# Mutating an antibody Fv against a PDZ domain

The target was a PDZ domain-containing protein: MSCKTQGVLLLCHPVTWQPSKDGERLIGRILLNKRMKDGSVPRDSGALLGLKVVGGKMTESGRLCAFITKVRKGSLADTVGHLRPGDQVLEWNGRFLQGATFKEVYNIILESKPEPQVELVVSRPIG

The starting binder was an antibody Fv: VH: QVQLVQSGAEVKKPGASVKVSCKAFGYTDTYYIIHWVRQAPGQGLEWVGWILLKSGKANYAQKFQGRVTMTRDTSISTAYMELSRLRSDDTAVYYCARLDPSIVAFDIWGQGTMVTVSS VL: DIQMTQSPSSVSASVGDRVTIACRASESIDIDVNWYQQRPGKAPQLLIYAASNLLSGVPSRFSGSGSGTDFTLTINSLQPEDFATYYCQQHDWFPWTFGGGTKLEIK

Backbone model:
């Protein structure tokens, strides 16, 4: 996520939550940045992101969906994203996960491991 | 049945590079992940990194970052690992292994490629 | 990184014996442990995934147990083909790491 200002303040928020259209869920847009304070980007640090997602789960809606299954305490997913096991992952780096198979989701998520940041769209029930 | 067949043994001098190939037979699916694991003589197993066959994206253990490059050619179902600026402590058997994402384990291994680095 | 400590480093045993090999993780890894067998001069082979699940085709004399930080591989009634080196491996977080191995030798 990048922020631009040009006489008008454009605010960038790494984590935003908004109600869904039907009011039943919260939709979170979350940017997790792996860059360290010294500007370096660690590689192969699944522990830094700290997030496990399983795709290809058939739900009562008849659609394959992806869900968070584990969040490592102290990780970016925990401390920045405030993500929870059970949250549905709708998008991962702009890629839609609804309808994707287990293997497709696994590949999409692993593809992001060497990248400096991950953008997620997640959904959780309001009550 | 799926089988991984690796290229033959290599003898190299310090400072050189080596490129090991790993060809898959019986594959019908590009969503498998190829990992590389090495084993120095008389030692245990050390993870080097992985490559996603479909996208070609790779991720390397920090120890090898800057010296290893993993690539693939999907038209011939082959993955490659290239290690540069070789040192004597890079002498090892290099294995490719398939990760099965459904069990998160290396269910199929290549036969190994001995790389010997000596002056 | 998650360190995997295997014990013992070697075991001498006879055909028919029961052997237990231990693996300890430096932090909780739930059940994210695999066990591999490596016969001399051969590539490793998967025996057990997710701490306790036998891969299809692996003899029932092999079993795995544990969760959290402490894991075991048990071989009941050793056979001649079981004399090999055994490795645990964690897959909770990268980098994936292996135990130092346990060499099982004939007595």
């Amino acid at each position: 996520m990048s922020c631009k200002t040009q006489g008008v303040l454009l605010l960038c928020h790494p984590v935003t939550w908004q109600p869904s259209k039907d009011g039943e869920r919260l939709i979170g847009r979350i940017l997790l940045n792996k860059r360290m304070k010294d500007g370096s980007v660690p590689r192969d640090s699944g522990a830094l992101l700290g997030l496990k997602v399983v795709g290809g789960k058939m739900t009562e809606s008849g659609r394959l969906c992806a869900f968070i299954t584990k969040v490592r305490k102290g990780s970016l997913a925990d401390t920045v994203g405030h993500l929870r096991p059970g949250d549905q992952v709708l998008e991962w780096n702009g890629r839609f996960l609804q309808g994707a198979t287990f293997k497709e989701v696994y590949n999409i998520i692993l593809e992001s491991k060497p990248e400096p940041q991950v953008e997620l769209v997640v959904s959780r029930p309001i009550g | 049945q799926v089988q991984l067949v690796q290229s033959g043994a290599e003898v190299k001098k310090p400072g050189a590079s080596v490129k090991v190939s790993c060809k898959a037979f019986g594959y019908t699916d590009t969503y498998y992940i190829i990992h590389w694991v090495r084993q120095a003589p008389g030692q245990g197993l050390e993870w080097v990194g992985w490559i996603l066959l479909k996208s070609g994206k790779a991720n390397y253990a920090q120890k090898f970052q800057g010296r290893v490059t993993m690539t693939r050619d999907t038209s011939i179902s082959t993955a490659y690992m290239e290690l540069s600026r070789l040192r004597s402590d890079d002498t090892a058997v290099y294995y490719c292994a398939r990760l099965d994402p459904s069990i998160v384990a290396f269910d199929i291994w290549g036969q190994g490629t001995m790389v010997t680095v000596s002056s | 990184d998650i360190q995997m400590t295997q014990s013992p480093s070697s075991v001498s045993a006879s055909v028919g014996d029961r052997v237990t090999i231990a693996c300890r993780a430096s932090e909780s890894i739930d059940i994210d442990v695999n066990w591999y067998q490596q016969r001399p001069g051969k590539a490793p082979q998967l025996l057990i995934y997710a701490a306790s699940n036998l891969l299809s085709g692996v003899p029932s004399r092999f079993s795995g147990s544990g969760s959290g930080t402490d894991f075991t591989l048990t071989i009941n009634s050793l056979q001649p083909e079981d004399f090999a080196t055994y490795y645990c491996q964690q897959h909770d977080w990268f980098p994936w790491t292996f135990g130092g191995g346990t060499k099982l030798e004939i007595k």

The site included a target helix bearing hydrophobic Phe102, Tyr106 and Leu110 among polar Lys103, Asn107, Glu111 and Lys113. It also took in the strand residues Lys52 and Lys70, and loops carrying Arg43, Ser45 and Arg72, making it rich in positive charge.

H: and L: mark the binder's heavy and light chains, and unprefixed residues are the target's. Numbering is sequential along each chain. All structures and binding outcomes here were computed, and none was measured. Each mutant was built on and compared with the reference, the best design up to that point.

## H:L52V/L:D92Y

Modelled with the target, H:L52V/L:D92Y appeared to be a much weaker binder. In the reference, H:Leu52 rested against Leu110 and Glu111, while L:Asp92 formed salt bridges with Lys52 and Lys70. The mutant could not be placed reliably, but valine has less reach and tyrosine lacks the negative charge, so either could have hurt. The starting design remained the reference.

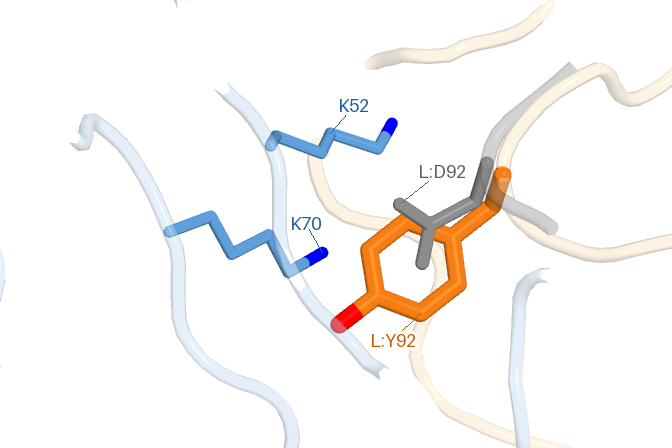
L:D92Y, overlaid on the starting pose beside Lys52 and Lys70, with the old side chain gray, the new one orange and target residues blue. Throughout, dashed lines are the polar contacts of just the one model drawn; the text counts only contacts that most of the models share.

## H:L52I/L:F94E

With H:L52I/L:F94E in place, the Fv was predicted to bind better. H:Ile52 kept leucine's partners, Leu110 and Glu111. In CDR-L3, L:Phe94 had lain against Leu110 and Lys113; glutamate gave up Leu110, touched Ser45 and formed a salt bridge with Lys113. That charge pair offered a plausible explanation, though neither mutation was tested alone. This mutant became the reference.

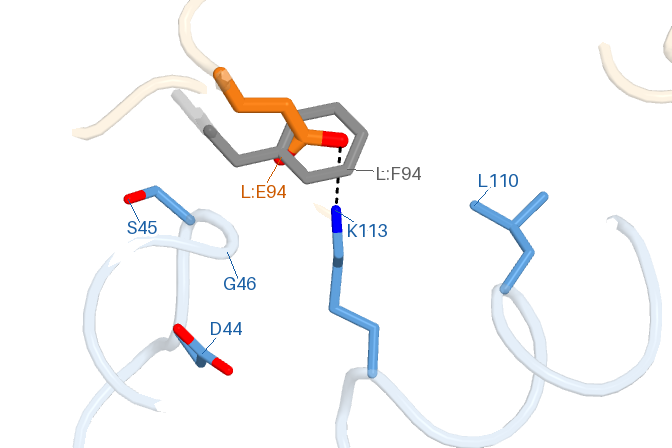
L:F94E with Asp44, Ser45, Gly46, Leu110 and Lys113.

## H:S55N/H:L99V

The prediction classed H:S55N/H:L99V as affinity-lowering. H:Asn55 hydrogen-bonded to Glu111, as serine had. In CDR-H3, H:Leu99 had leaned on Tyr106, which the shorter valine hardly reached. Poorer hydrophobic packing seemed the likelier cause, and the pair was dropped.

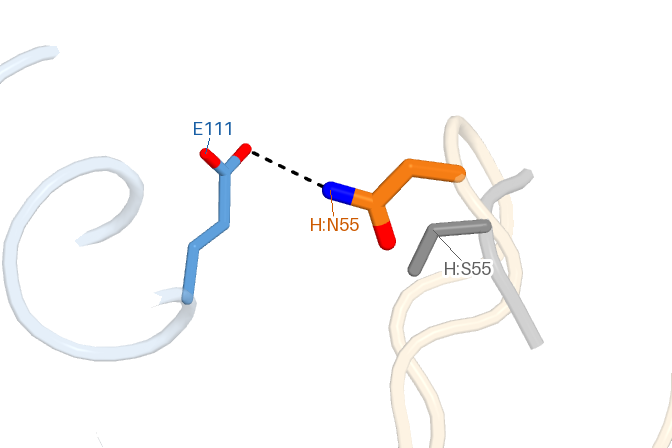
H:S55N beside Glu111.

## H:L53P/L:I31N

H:L53P/L:I31N was expected to raise affinity. Neither position touched the target consistently, before or after. Nearby, however, H:Tyr31 regained a Lys103 contact and a backbone hydrogen bond to Asn107, both lost with H:L52I/L:F94E, and L:Asp30 settled against Lys70. The benefit may have come through loop shape, since proline restricts the backbone. Both mutations joined the reference.

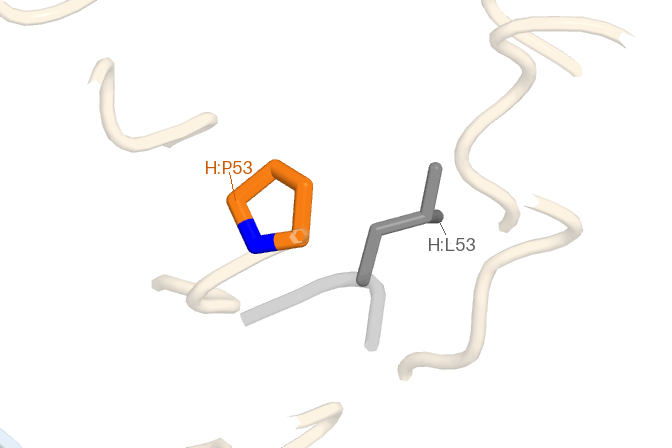
H:L53P, with no target residue near enough to draw.

## H:Y32F/H:L99F

The modelled complex suggested that H:Y32F/H:L99F loosened binding. Either ring at H:32 only grazed Lys103, and H:Phe99 met Tyr106 as leucine had. Elsewhere, H:Asn59 gained a hydrogen bond to the Arg43 backbone, while L:Asp30 lost its packing against Lys70. These contacts did not clearly explain the decline. The reference stood.

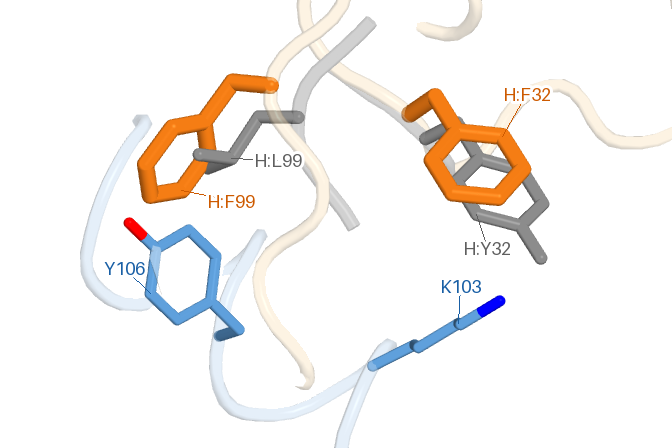
H:L99F and H:Y32F with Lys103 and Tyr106.

## H:I33V/L:E94F

As modelled, H:I33V/L:E94F seemed a weaker binder. H:Val33 kept isoleucine's contact with Leu110 and added Tyr106. The restored L:Phe94 touched Ser45, Leu110 and Lys113 and hydrogen-bonded to Ser45 through its backbone, but the Lys113 salt bridge was gone. The charge pair may have been worth more than the added packing. Neither mutation was kept.

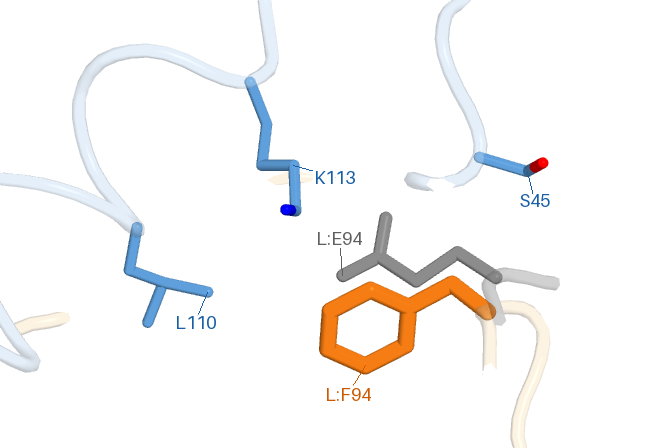
L:E94F with Ser45, Leu110 and Lys113.

## H:I33Y/L:W93F

Carrying H:I33Y/L:W93F, the Fv was predicted to bind far worse. H:Tyr33 retained the Leu110 contact and hydrogen-bonded to Asn107, but H:Tyr31 lost its own bond to Asn107 and H:Ile52 left Leu110, perhaps through crowding. L:Trp93 had spread across Gly46, Ala47, Gly50, Lys52, Lys70 and Arg72; the smaller phenylalanine reached only Gly50, Lys70 and Arg72. Glycines leave backbone exposed, which can suit a broad, flat indole. The pair was discarded.

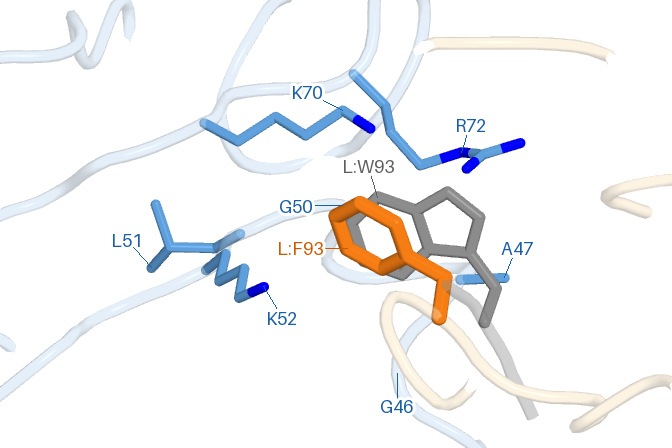
L:W93F among Gly46, Ala47, Gly50, Leu51, Lys52, Lys70 and Arg72.

## H:Y31T/H:P101F

H:Y31T/H:P101F was computed to be affinity-lowering. H:Tyr31 had covered Lys103, Glu104 and Asn107, whereas threonine engaged only Lys103, albeit with a hydrogen bond. H:Phe101 kept proline's partners, Phe102, Lys103 and Tyr106. Reduced helix coverage or extra bulk in CDR-H3 could have been responsible, and the reference was unchanged.

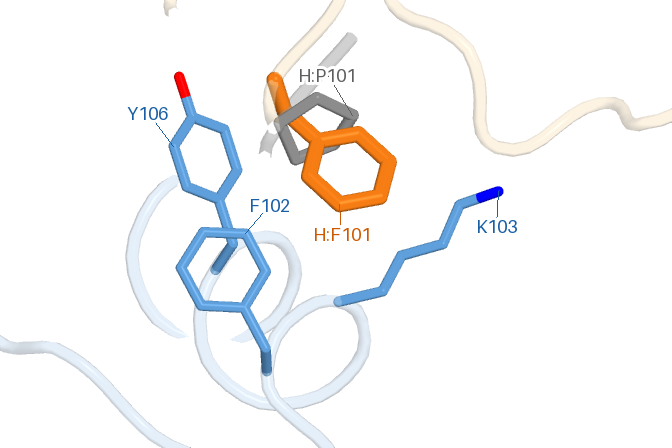
H:P101F with Phe102, Lys103 and Tyr106.

## H:Y31A/H:I52L

H:Y31A/H:I52L was expected to lower affinity. Alanine scarcely reached Lys103 and Asn107, where tyrosine had packed, and nearby H:Asp29 lost its salt bridge with Lys103. H:Leu52 still touched Leu110 and Glu111, so the visible losses pointed toward the missing ring, without ruling out a cost from leucine. This mutant was set aside.

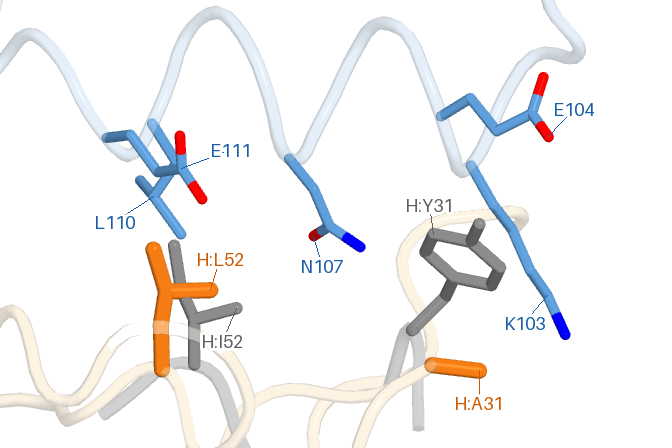
H:I52L and H:Y31A with Lys103, Glu104, Asn107, Leu110 and Glu111.

## L:E94F/L:W96Y

The model indicated that L:E94F/L:W96Y loosened binding. L:Tyr96 hydrogen-bonded to Tyr106, which tryptophan had merely brushed. L:Phe94 again traded the Lys113 salt bridge for contacts with Ser45, Leu110 and Lys113. A second decline alongside a different partner mutation strengthened the case for glutamate, and the reference stayed.

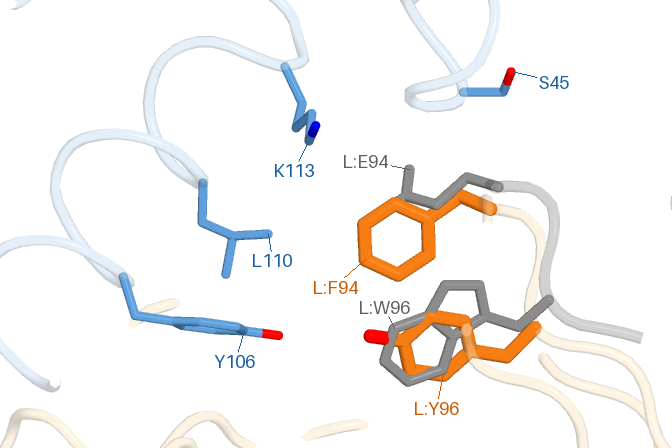
L:E94F and L:W96Y with Ser45, Tyr106, Leu110 and Lys113.

## H:I33H/H:W50L

In modelling, H:I33H/H:W50L looked like a far weaker binder. H:Ile33 and H:Trp50 had both pressed against Leu110, with tryptophan also reaching Lys113. No dependable pose emerged, but a polar histidine and a smaller leucine probably covered this hydrophobic spot poorly. Neither was carried forward.

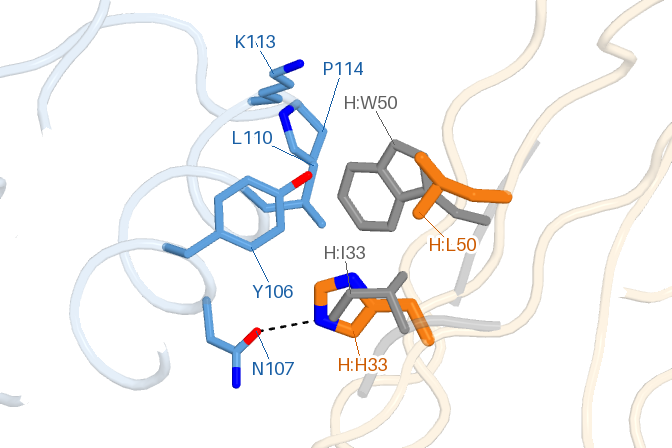
H:I33H and H:W50L with Tyr106, Asn107, Leu110, Lys113 and Pro114.

## H:Y31R/L:W93F

With H:Y31R/L:W93F, predicted binding was much worse. H:Arg31 kept only Lys103 of tyrosine's partners and put a positive charge beside it. L:Phe93 lost Ala47 and Lys52, while the L:Asp30 salt bridge to Lys70 and the L:Asp92 backbone bond to Lys52 also disappeared. Repulsion and a poorer light-chain fit may both have contributed. The mutant was dropped.

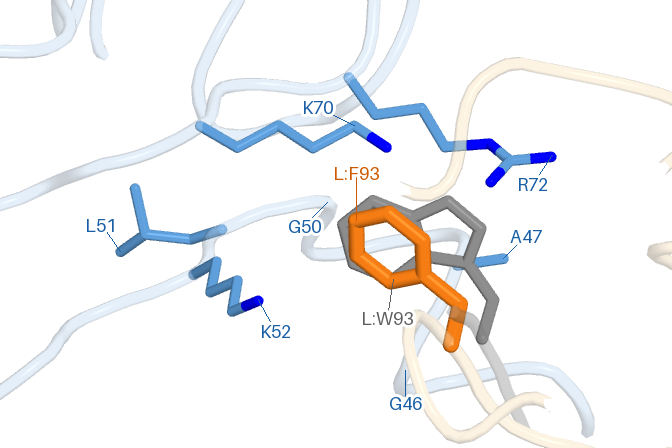
L:W93F in this mutant, with Gly46, Ala47, Gly50, Leu51, Lys52, Lys70 and Arg72.

## L:H91Q/L:W93D

The calculation marked L:H91Q/L:W93D as sharply affinity-lowering. L:His91 had only skimmed Lys52, whereas L:Trp93 had made broad contact. The mutant's pose was too uncertain to read. Aspartate might seem suited to Lys52, Lys70 and Arg72, but its charge probably could not replace the indole's surface. The reference held.

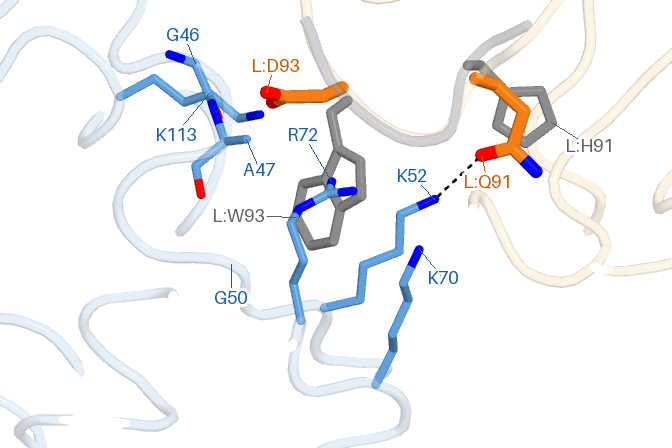
L:W93D and L:H91Q with Gly46, Ala47, Gly50, Lys52, Lys70, Arg72 and Lys113.

## H:A58S/H:P101V

H:A58S/H:P101V was expected to raise affinity. H:Ala58 had made only glancing contact with Pro114; serine formed a backbone hydrogen bond to Arg43. Along the same target loop, H:Asn59 bonded to the Asp44 backbone and H:Gln65 met Arg43. H:Val101 kept proline's contacts with Phe102, Lys103 and Tyr106. Meanwhile H:Tyr31 exchanged its Lys103 and Glu104 contacts and its Asn107 backbone bond for a hydrogen bond to Glu111. Closer engagement of the loop may have helped, though the two mutations could not be separated. Both were kept.

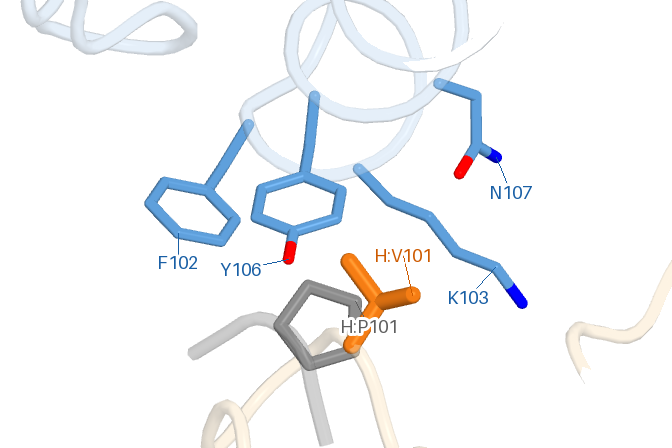
H:P101V with Phe102, Lys103, Tyr106 and Asn107.

## The resulting design

The best design carried H:L52I/H:L53P/H:A58S/H:P101V/L:I31N/L:F94E. It was predicted to bind far better than the start, with a confidently modelled interface.

Its sequence was: VH: QVQLVQSGAEVKKPGASVKVSCKAFGYTDTYYIIHWVRQAPGQGLEWVGWIIPKSGKSNYAQKFQGRVTMTRDTSISTAYMELSRLRSDDTAVYYCARLDVSIVAFDIWGQGTMVTVSS VL: DIQMTQSPSSVSASVGDRVTIACRASESIDNDVNWYQQRPGKAPQLLIYAASNLLSGVPSRFSGSGSGTDFTLTINSLQPEDFATYYCQQHDWEPWTFGGGTKLEIK

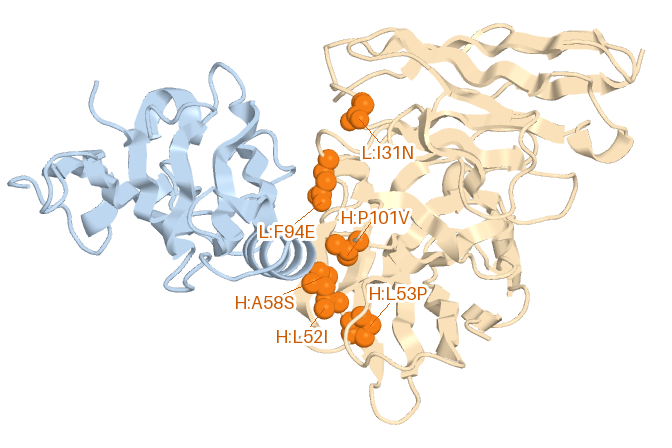
The whole final complex, with the target pale blue, the binder pale orange and mutated side chains as orange spheres.

## What this target wants from a binder

Because mutations came in pairs, these preferences are inferences. The predictions favored acidic side chains facing the target's basic ones: L:Glu94 at Lys113, L:Asp92 at Lys52 and Lys70, and, untested but present in the final interface, L:Asp30 at Lys70, L:Glu27 at Arg72 and H:Asp29 at Lys103.

They also favored large aromatics, with L:Trp93 over the Gly46–Gly50 stretch, H:Trp50 at Leu110 and H:Tyr31 along the helix. Medium aliphatic residues completed the packing: H:Ile33 and H:Ile52 on Leu110, and H:Leu99 and H:Val101 on Tyr106. CDR-H2 hydrogen bonds to the Arg43 loop accompanied a gain, as did the non-contacting H:Pro53 and L:Asn31.

The predictions argued against shrinking those aromatics, replacing salt-bridging acids with rings, putting bulky rings in the aliphatic positions, or placing positive charge beside Lys103.